The starting design was a 63-residue minibinder modelled against a PhnB-like domain-containing protein from Rhodocyclales. Every structure here was modelled and every verdict on binding came from computed interface scores; nothing was measured in the lab.

Target sequence: MKVLTYLSFPGNCADALKFYESAIGARIKTLVPVKGSPLEKDLPPAMRDKVLHAEFEIGTDTLMASDALGEGAAPAMSGFSVTLNTDTPKEAERLFAALAMGGKITMPLAETYWAHRFGMLVDRYGMPWMFNCAKPMA
Starting design: SPELFEILYAESEKDGKKYDVDPDEVPLVLSEKNSDGTHDGFAAIEDDGEPVVLEVIYKIINQ

Predicted complex (target, then binder):
Amino acid sequence: MKVLTYLSFPGNCADALKFYESAIGARIKTLVPVKGSPLEKDLPPAMRDKVLHAEFEIGTDTLMASDALGEGAAPAMSGFSVTLNTDTPKEAERLFAALAMGGKITMPLAETYWAHRFGMLVDRYGMPWMFNCAKPMA
Amino acid sequence: SPELFEILYAESEKDGKKYDVDPDEVPLVLSEKNSDGTHDGFAAIEDDGEPVVLEVIYKIINQ
């Protein structure tokens, strides 16, 4: 059994994934638009450029994503964050700066009791992120 | 209380292009201090619709 994160966007999934490629080195592996899919004829024409399904990698991990395609738009994501664990403080600083562009910092990246760097933000696409460069534990 | 920063140098990681960056308009994070009293850090700006990560050298004015 394997657990994968599935991210749902309100119509800007493709733009979000391109942003993640530039900001944090994500790699889009699969991107299937509504256009040319079996669902195209069942959806409004305005949906043809939306993402039916995508898969992308961050480091060695795979995530999935799509646009919400119904009249009930996907609600804002809450109660969890995508966490980036980094090996160095500089890596955390770089990734945090890049993802913060156009978004909102909810906890500034700084040293804490348990971490060399810890911080939180919501990016320009509404995705909540957490950054952790842990201190060694005995 | 917000930190006061002076950006001494800002350069794109991608192509080395130099930028004049306002520290009040970009997030900077506190990093380890260099022996000369400066800090190495990162910022990000939008240039022609693309996110650009900058390597910055900055100084904390209140220290």

The binder sat across a mostly helical face of the target, using two loops and two neighbouring strands. In the loops, Glu13 formed a salt bridge with the target's Arg94, Pro27 lay against Ile105, and Val29 nestled among Glu93, Phe96 and Leu109. On strand 2, Asp40 paired with Lys90, Phe42 covered Lys90, Glu93 and Arg94, Ala44 met Met101, and Glu46 reached Met101 and Arg124. On strand 3, Pro51 filled a spot between Phe19, Ser22 and Met101, while Val53 touched Arg94 and Ala98.

The first mutant was Val29Tyr/Glu50Ser, one change in a loop and one on strand 3. We'd expect its binding to be weaker than the starting design's, so the start stayed the running best. Val29 had been packed against Glu93, Phe96 and Leu109, and Glu50 had only grazed Ser22. The model gave no dependable placement for either new residue. Tyr29 was probably too bulky for the space valine had filled, though the two changes were not separated.

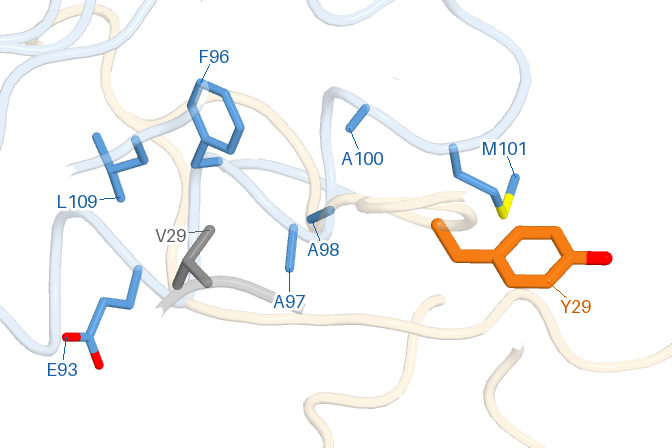
Val29Tyr laid onto the earlier design's pose, near Glu93, Phe96 and Leu109 of the target; old side chain gray, new one orange, target residues blue. Dashes in these pictures mark polar contacts in a single prediction; the description keeps to bonds found in a majority of the models.

Next came Ala43Val, a single change on strand 2. The model predicted that it made binding stronger, and it became the running best. Both alanine and valine made only slight contact with the target's Ala97. Elsewhere, the backbone of Asp40 gained a hydrogen bond to Lys90, while Phe42 moved off Lys90. These small shifts hardly explain the gain.

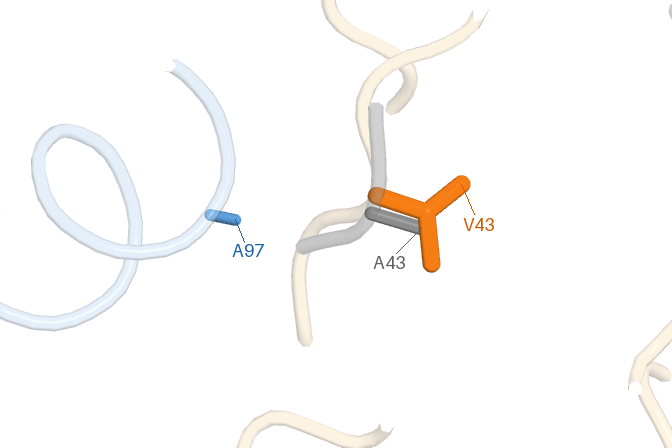
Ala43Val beside the target's Ala97.

Entry: Leu30Phe/Ser31Asp/Glu46Arg/Pro51Tyr, two loop changes and one on each of strands 2 and 3, binder against the target. Prediction: a large regression from the running best, which was kept. Leu30 and Ser31 had lightly touched Glu93, with Ser31 also near Lys90. Glu46 had sat near Met101 and Arg124, and Pro51 had packed against Phe19, Ser22 and Met101. The new contacts could not be read with confidence. Arg46 may have been repelled by the like charge of Arg124, but four changes came together and none can be singled out.

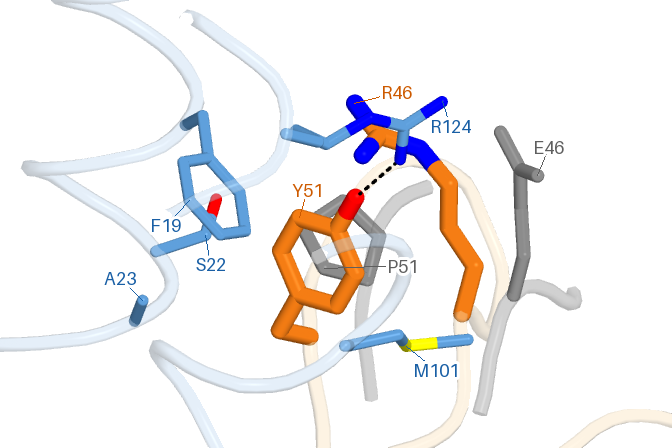
Pro51Tyr and Glu46Arg, with Phe19, Ser22, Met101 and Arg124 of the target.

Record for Glu13Asp/Phe42Glu/Ala44Arg/Glu46Asp, one loop change and three on strand 2. Predicted outcome: a large loss of affinity, so the running best stood. Glu13 had bridged to Arg94, Phe42 had covered Glu93 and Arg94, Ala44 had packed on Ala98 and Met101, and Glu46 had lightly met Met101 and Arg124. No replacement held a trustworthy position. Charged side chains at 42 and 44 probably suited those packed positions poorly, though the mutant does not show which change mattered most.

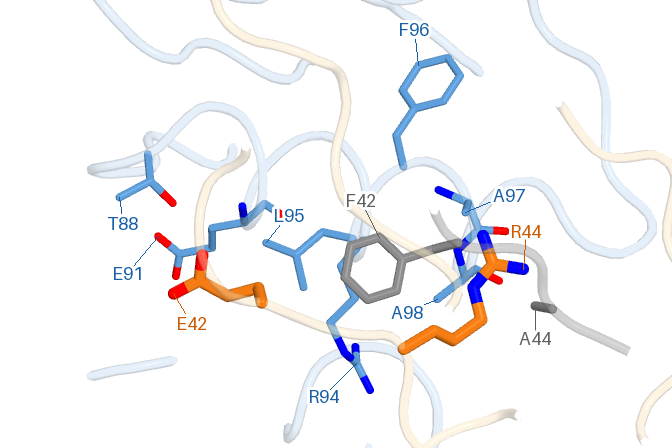
Phe42Glu and Ala44Arg laid onto the earlier design's pose, near Arg94, Ala97 and Ala98 of the target.

The Pro27Tyr/Gly41Ser mutant changed a loop residue and a strand 2 residue. The pair seemed, by prediction, to enhance affinity, and it became the running best. Pro27 had only brushed Ala100 and Ile105; Tyr27 packed firmly on Phe96 and Ile105. Position 41 stayed in slight contact with Lys90 either way. The likelier contributor was tyrosine's larger aromatic surface, but the changes were not tested apart.

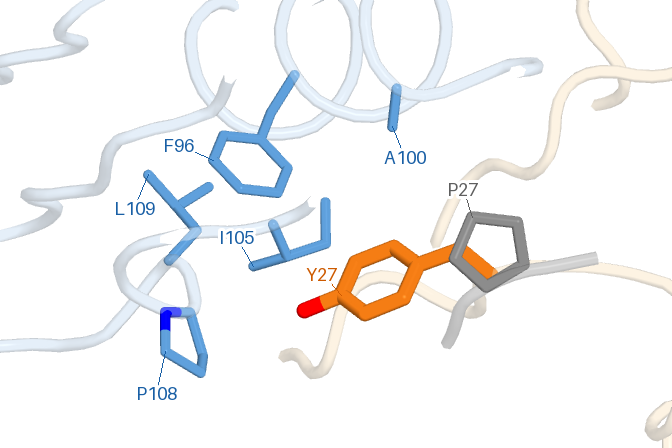
Pro27Tyr, with Phe96, Ile105 and Leu109 of the target.

Glu32Pro/Phe42Leu, in a loop and on strand 2, was predicted to be, relative to the running best, strongly detrimental to binding the target. It was not carried forward. Glu32 had lightly touched Arg117, and Phe42 had again covered Lys90, Glu93 and Arg94. Neither replacement settled convincingly in the model. Leucine is greasy but lacks phenylalanine's aromatic ring, which may have mattered beside Lys90 and Arg94; the loss of Glu32 could also have contributed.

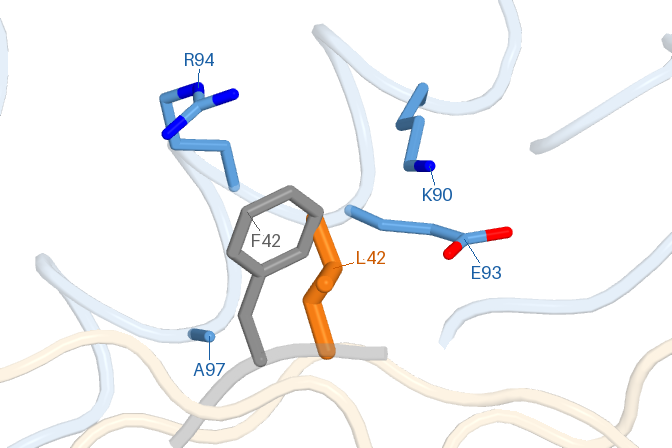
Phe42Leu, with Lys90, Glu93, Arg94 and Ala97 of the target.

For the Glu11Arg/Glu13Asp/Phe42Tyr/Pro51Leu mutant, spread over strand 1, a loop and strands 2 and 3, we'd expect binding to be stronger than the running best's. It took over that role. Position 11 had no steady target contact before or after. Asp13 kept the salt bridge to Arg94, and Tyr42 kept Glu93 and Arg94 but let go of Lys90. Leu51 traded Phe19 for Ala23 while holding Ser22 and Met101. Leucine's flexible, nonpolar chain may have suited that greasy pocket, though the gain belongs to the set.

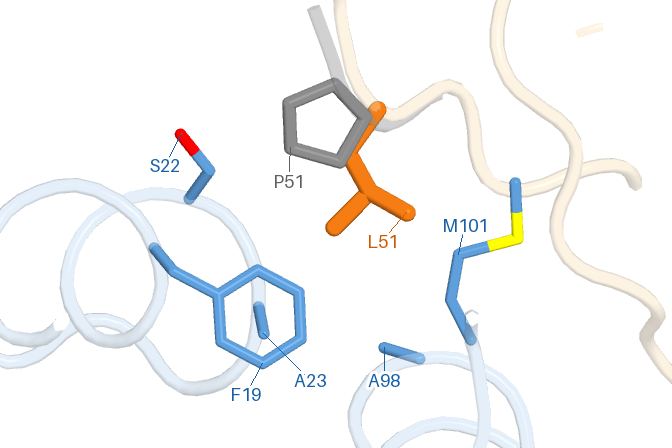
Pro51Leu, with Phe19, Ser22, Ala23 and Met101 of the target.

Val43Tyr/Ile45Phe changed two strand 2 residues, and the model predicted that it made binding much weaker. The running best was kept. Val43 had just touched Ala97, and Ile45 had just touched Met101. Neither larger residue found a reliable pose. Two bulky rings probably crowded a place where the originals made only light contact.

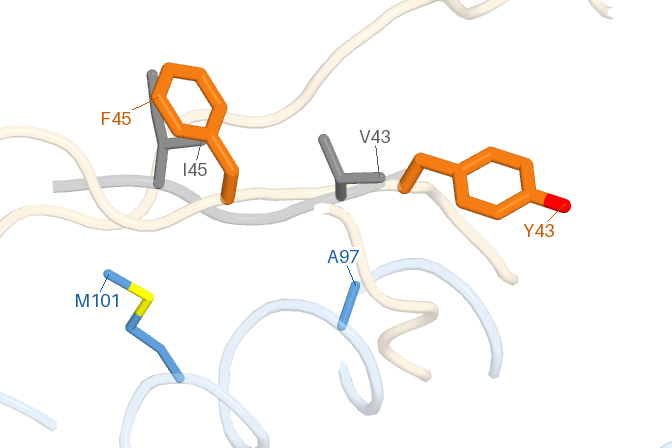
Val43Tyr and Ile45Phe laid onto the earlier design's pose, near Ala97 and Met101 of the target.

Entry: Leu30Pro/Val43Ala, a loop change plus a return to the original alanine on strand 2, binder against the target. Prediction: an improvement on the running best, which it replaced. Leu30 had lightly touched Glu93 and Arg117; Pro30 lightly touched Glu93 and Leu109. Ala43 stayed close to Ala97, as valine had. These contacts do little to explain the gain, and the effects of the two changes cannot be divided.

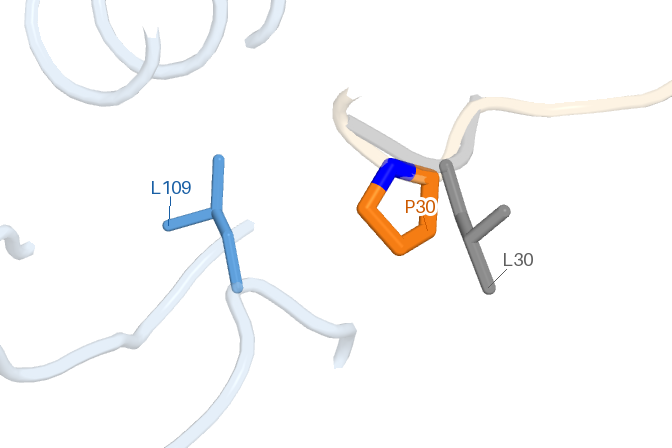
Leu30Pro, beside the target's Leu109.

Record for Tyr42Asp/Val53Glu, on strands 2 and 3. Predicted outcome: a large loss of affinity, and no change to the running best. Tyr42 had packed on Lys90, Glu93 and Arg94, and Val53 on Arg94 and Ala98. The modelled interface offered no firm placement for the acids. Swapping an aromatic ring and a nonpolar chain for two charged groups probably cost more packing than any attraction to Arg94 could repay.

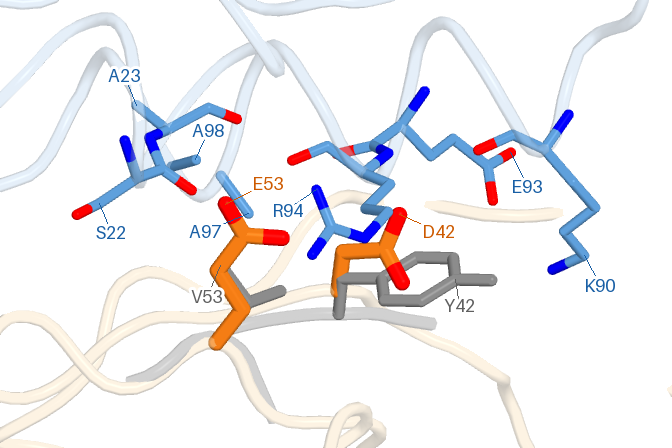
Tyr42Asp and Val53Glu laid onto the earlier design's pose, near Lys90, Glu93, Arg94 and Ala98 of the target.

Leu4Lys/His39Ile changed a loop residue and a strand 2 residue. The mutant seemed, by prediction, to enhance affinity, and it became the running best. Neither position steadily touched the target, before or after. The one gain noted was a hydrogen bond between the binder's Ser31 and the target's Glu93. The contacts do not show how either change would have brought that about.

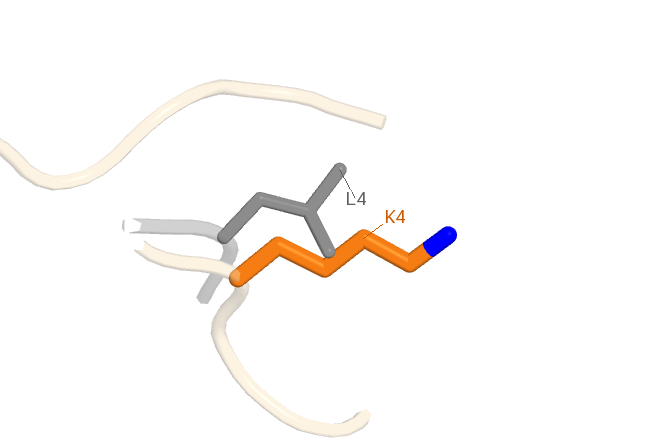
Leu4Lys, with no target residue close enough to be drawn.

Ser41His/Leu51Gln, on strands 2 and 3, was predicted to be, relative to the running best, strongly detrimental to binding the target. It was set aside. Ser41 had lightly touched Lys90 and Glu93, while Leu51 had packed among Phe19, Ser22, Ala23 and Met101. The new side chains had no clear resting place. Glutamine's polar end was probably a poor match for the mostly greasy pocket around 51, although His41 may have added to the loss.

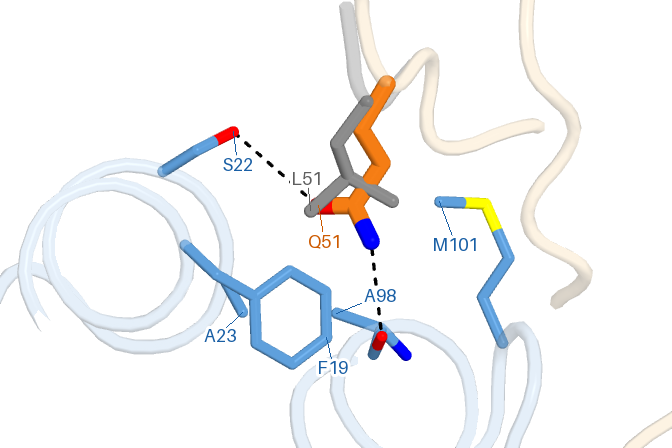
Leu51Gln, with Phe19, Ser22, Ala23 and Met101 of the target.

For the Tyr27Phe/Tyr42Ile mutant, in a loop and on strand 2, we'd expect binding to be much weaker than the running best's, which was retained. Phe27 gave up Phe96, kept Ile105 and picked up Ala100 and Gly103. Ile42 gave up Lys90, kept Glu93 and Arg94 and added Ala97. Ser31 gained hydrogen bonds to Lys90 and, through its backbone, Arg117, but the Asp40 backbone bond to Lys90 disappeared. Leu51 exchanged Ser22 for Ala98, and Val53 left Ala98. Losing the aromatic ring at 42 may have been costly, but the paired change at 27 leaves this open.

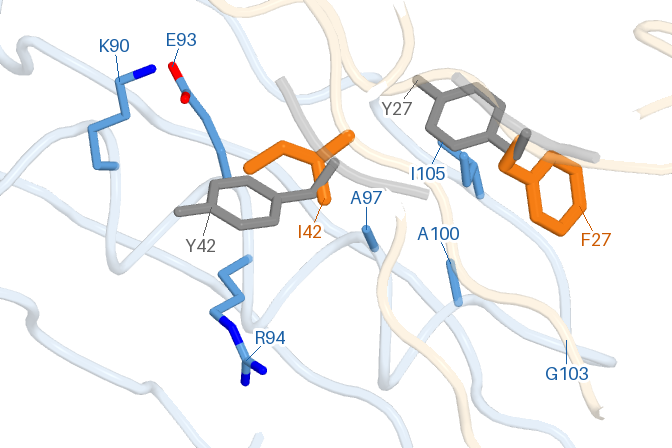
Tyr42Ile and Tyr27Phe, with Lys90, Glu93, Arg94, Ala97 and Ile105 of the target.

Asp40Asn/Leu51Phe, on strands 2 and 3, was predicted to make binding weaker, and the running best stayed in place. Asn40 kept the backbone hydrogen bond to Lys90. Phe51 kept all of leucine's neighbours, Phe19, Ser22, Ala23 and Met101, and added Ala98. The contacts therefore do not explain the loss; one possibility is that Asp40's negative charge was useful near Lys90.

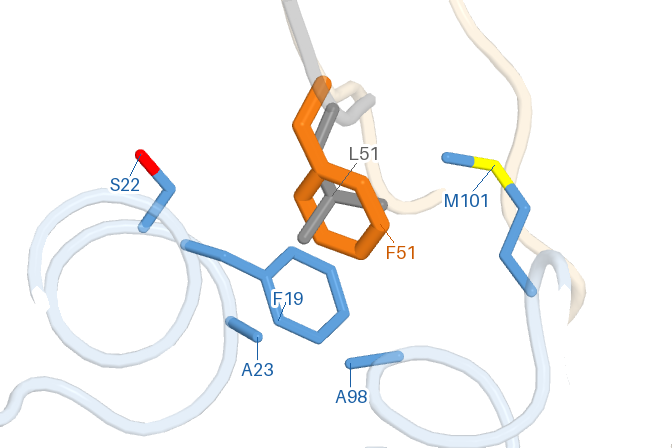
Leu51Phe, with Phe19, Ser22, Ala23, Ala98 and Met101 of the target.

Entry: Val29His/Asp40Trp, in a loop and on strand 2, binder against the target. Prediction: a large regression from the running best, which was kept. Val29 had packed on Glu93, Phe96, Ala97 and Leu109; His29 held only Glu93 and Leu109. Trp40 packed on Lys90, but the backbone hydrogen bond there was gone, and Val53 lost Ala98. The more polar histidine was probably less at home beside Phe96 and Ala97, with Trp40 a possible second cause.

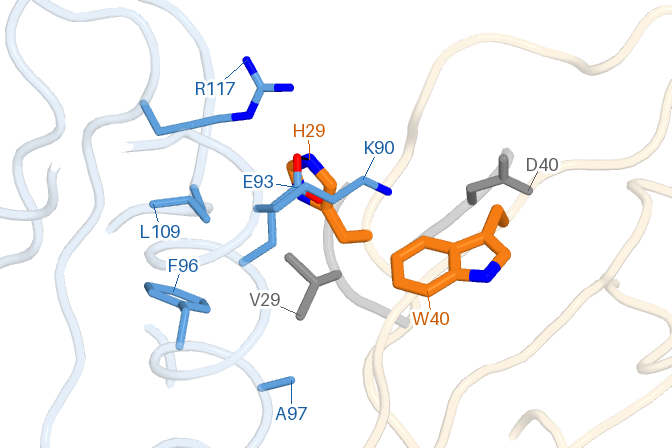
Val29His and Asp40Trp, with Lys90, Glu93, Phe96, Ala97 and Leu109 of the target.

Record for Tyr42Trp/Leu51Lys, on strands 2 and 3. Predicted outcome: a large loss of affinity, leaving the running best unchanged. Tyr42 had covered Lys90, Glu93 and Arg94, and Leu51 had filled the pocket of Phe19, Ser22, Ala23 and Met101. The model could not place the replacements securely. A positive charge at 51 was probably unwelcome among those mostly nonpolar neighbours; the effect of Trp42 alone remains unknown.

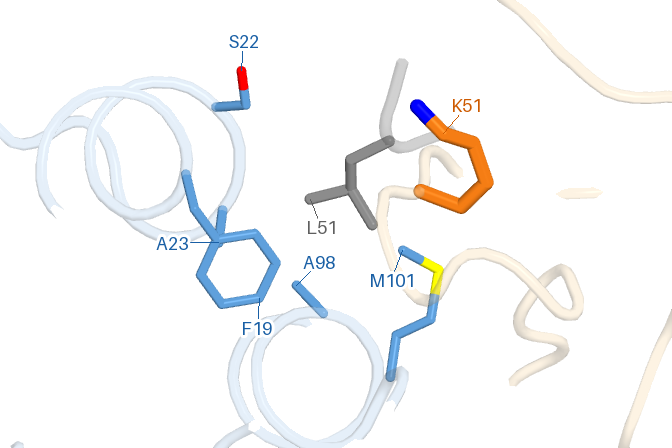
Leu51Lys laid onto the earlier design's pose, near Phe19, Ser22, Ala23 and Met101 of the target.

Glu32Leu/Leu51Tyr, in a loop and on strand 3, seemed, by prediction, to diminish affinity greatly, so the running best was kept. Glu32's light touch on Arg117 vanished with leucine. Tyr51 kept Phe19, Ser22 and Met101 but lost Ala23. Val29 also came away from Leu109, Tyr42 from Lys90, and the Asp40 backbone bond to Lys90 was lost. Removing Glu32's negative charge near Arg117 may have hurt, but so may the larger ring at 51.

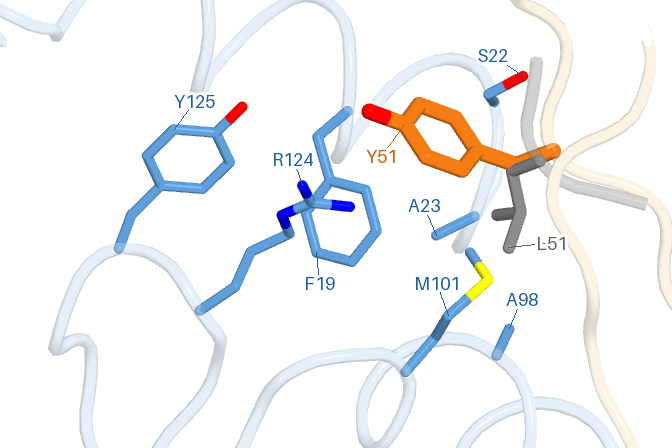
Leu51Tyr, with Phe19, Ser22, Ala23 and Met101 of the target.

The overall best was therefore the Leu4Lys/His39Ile mutant, with the earlier accepted changes it carried. Its binding was predicted to be far stronger than the starting design's.

Final design: SPEKFEILYARSDKDGKKYDVDPDEVYLVPSEKNSDGTIDSYAAIEDDGELVVLEVIYKIINQ

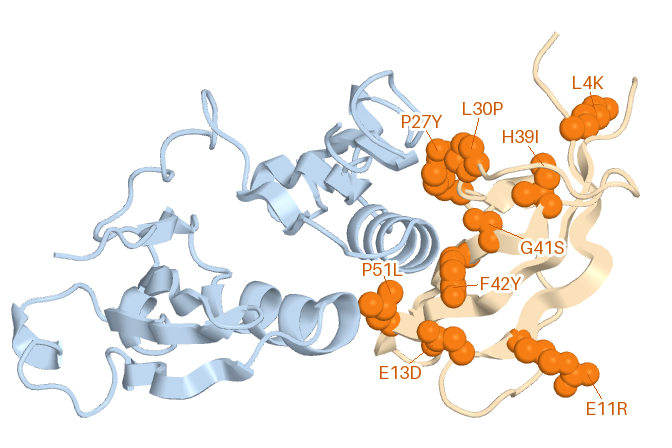
The whole final complex, with the target pale blue, the binder pale orange and the side chains that differ from the start shown as orange spheres.

For this target, the predictions favored a greasy, well-fitted core with charges kept to its edges. Position 51 faced Phe19, Ser22, Ala23 and Met101, and leucine served best there. Glutamine, lysine, phenylalanine and tyrosine all appeared in losing mutants, always with another change. Position 42 favored an aromatic side chain over Lys90, Glu93 and Arg94: tyrosine was in the final design, while acids, leucine and isoleucine came with large predicted losses. Tryptophan there was never tested alone.

Valine at 29 suited the space beside Phe96 and Leu109, and tyrosine at 27 gave broad contact with Phe96 and Ile105. Small or modest nonpolar residues looked safest at 43, 44 and 53, near Ala97, Met101 and Ala98; bulky or charged replacements there came only in losing sets.

At the edges, an acid at 13 could pair with Arg94. Keeping Asp40 near Lys90, Glu32 near Arg117 and Glu46 near Met101 and Arg124 also looked prudent, though no change at these positions was tested alone. The main things to avoid were charge in the pocket around 51, loss of the ring at 42, and extra bulk where valine or alanine already fitted.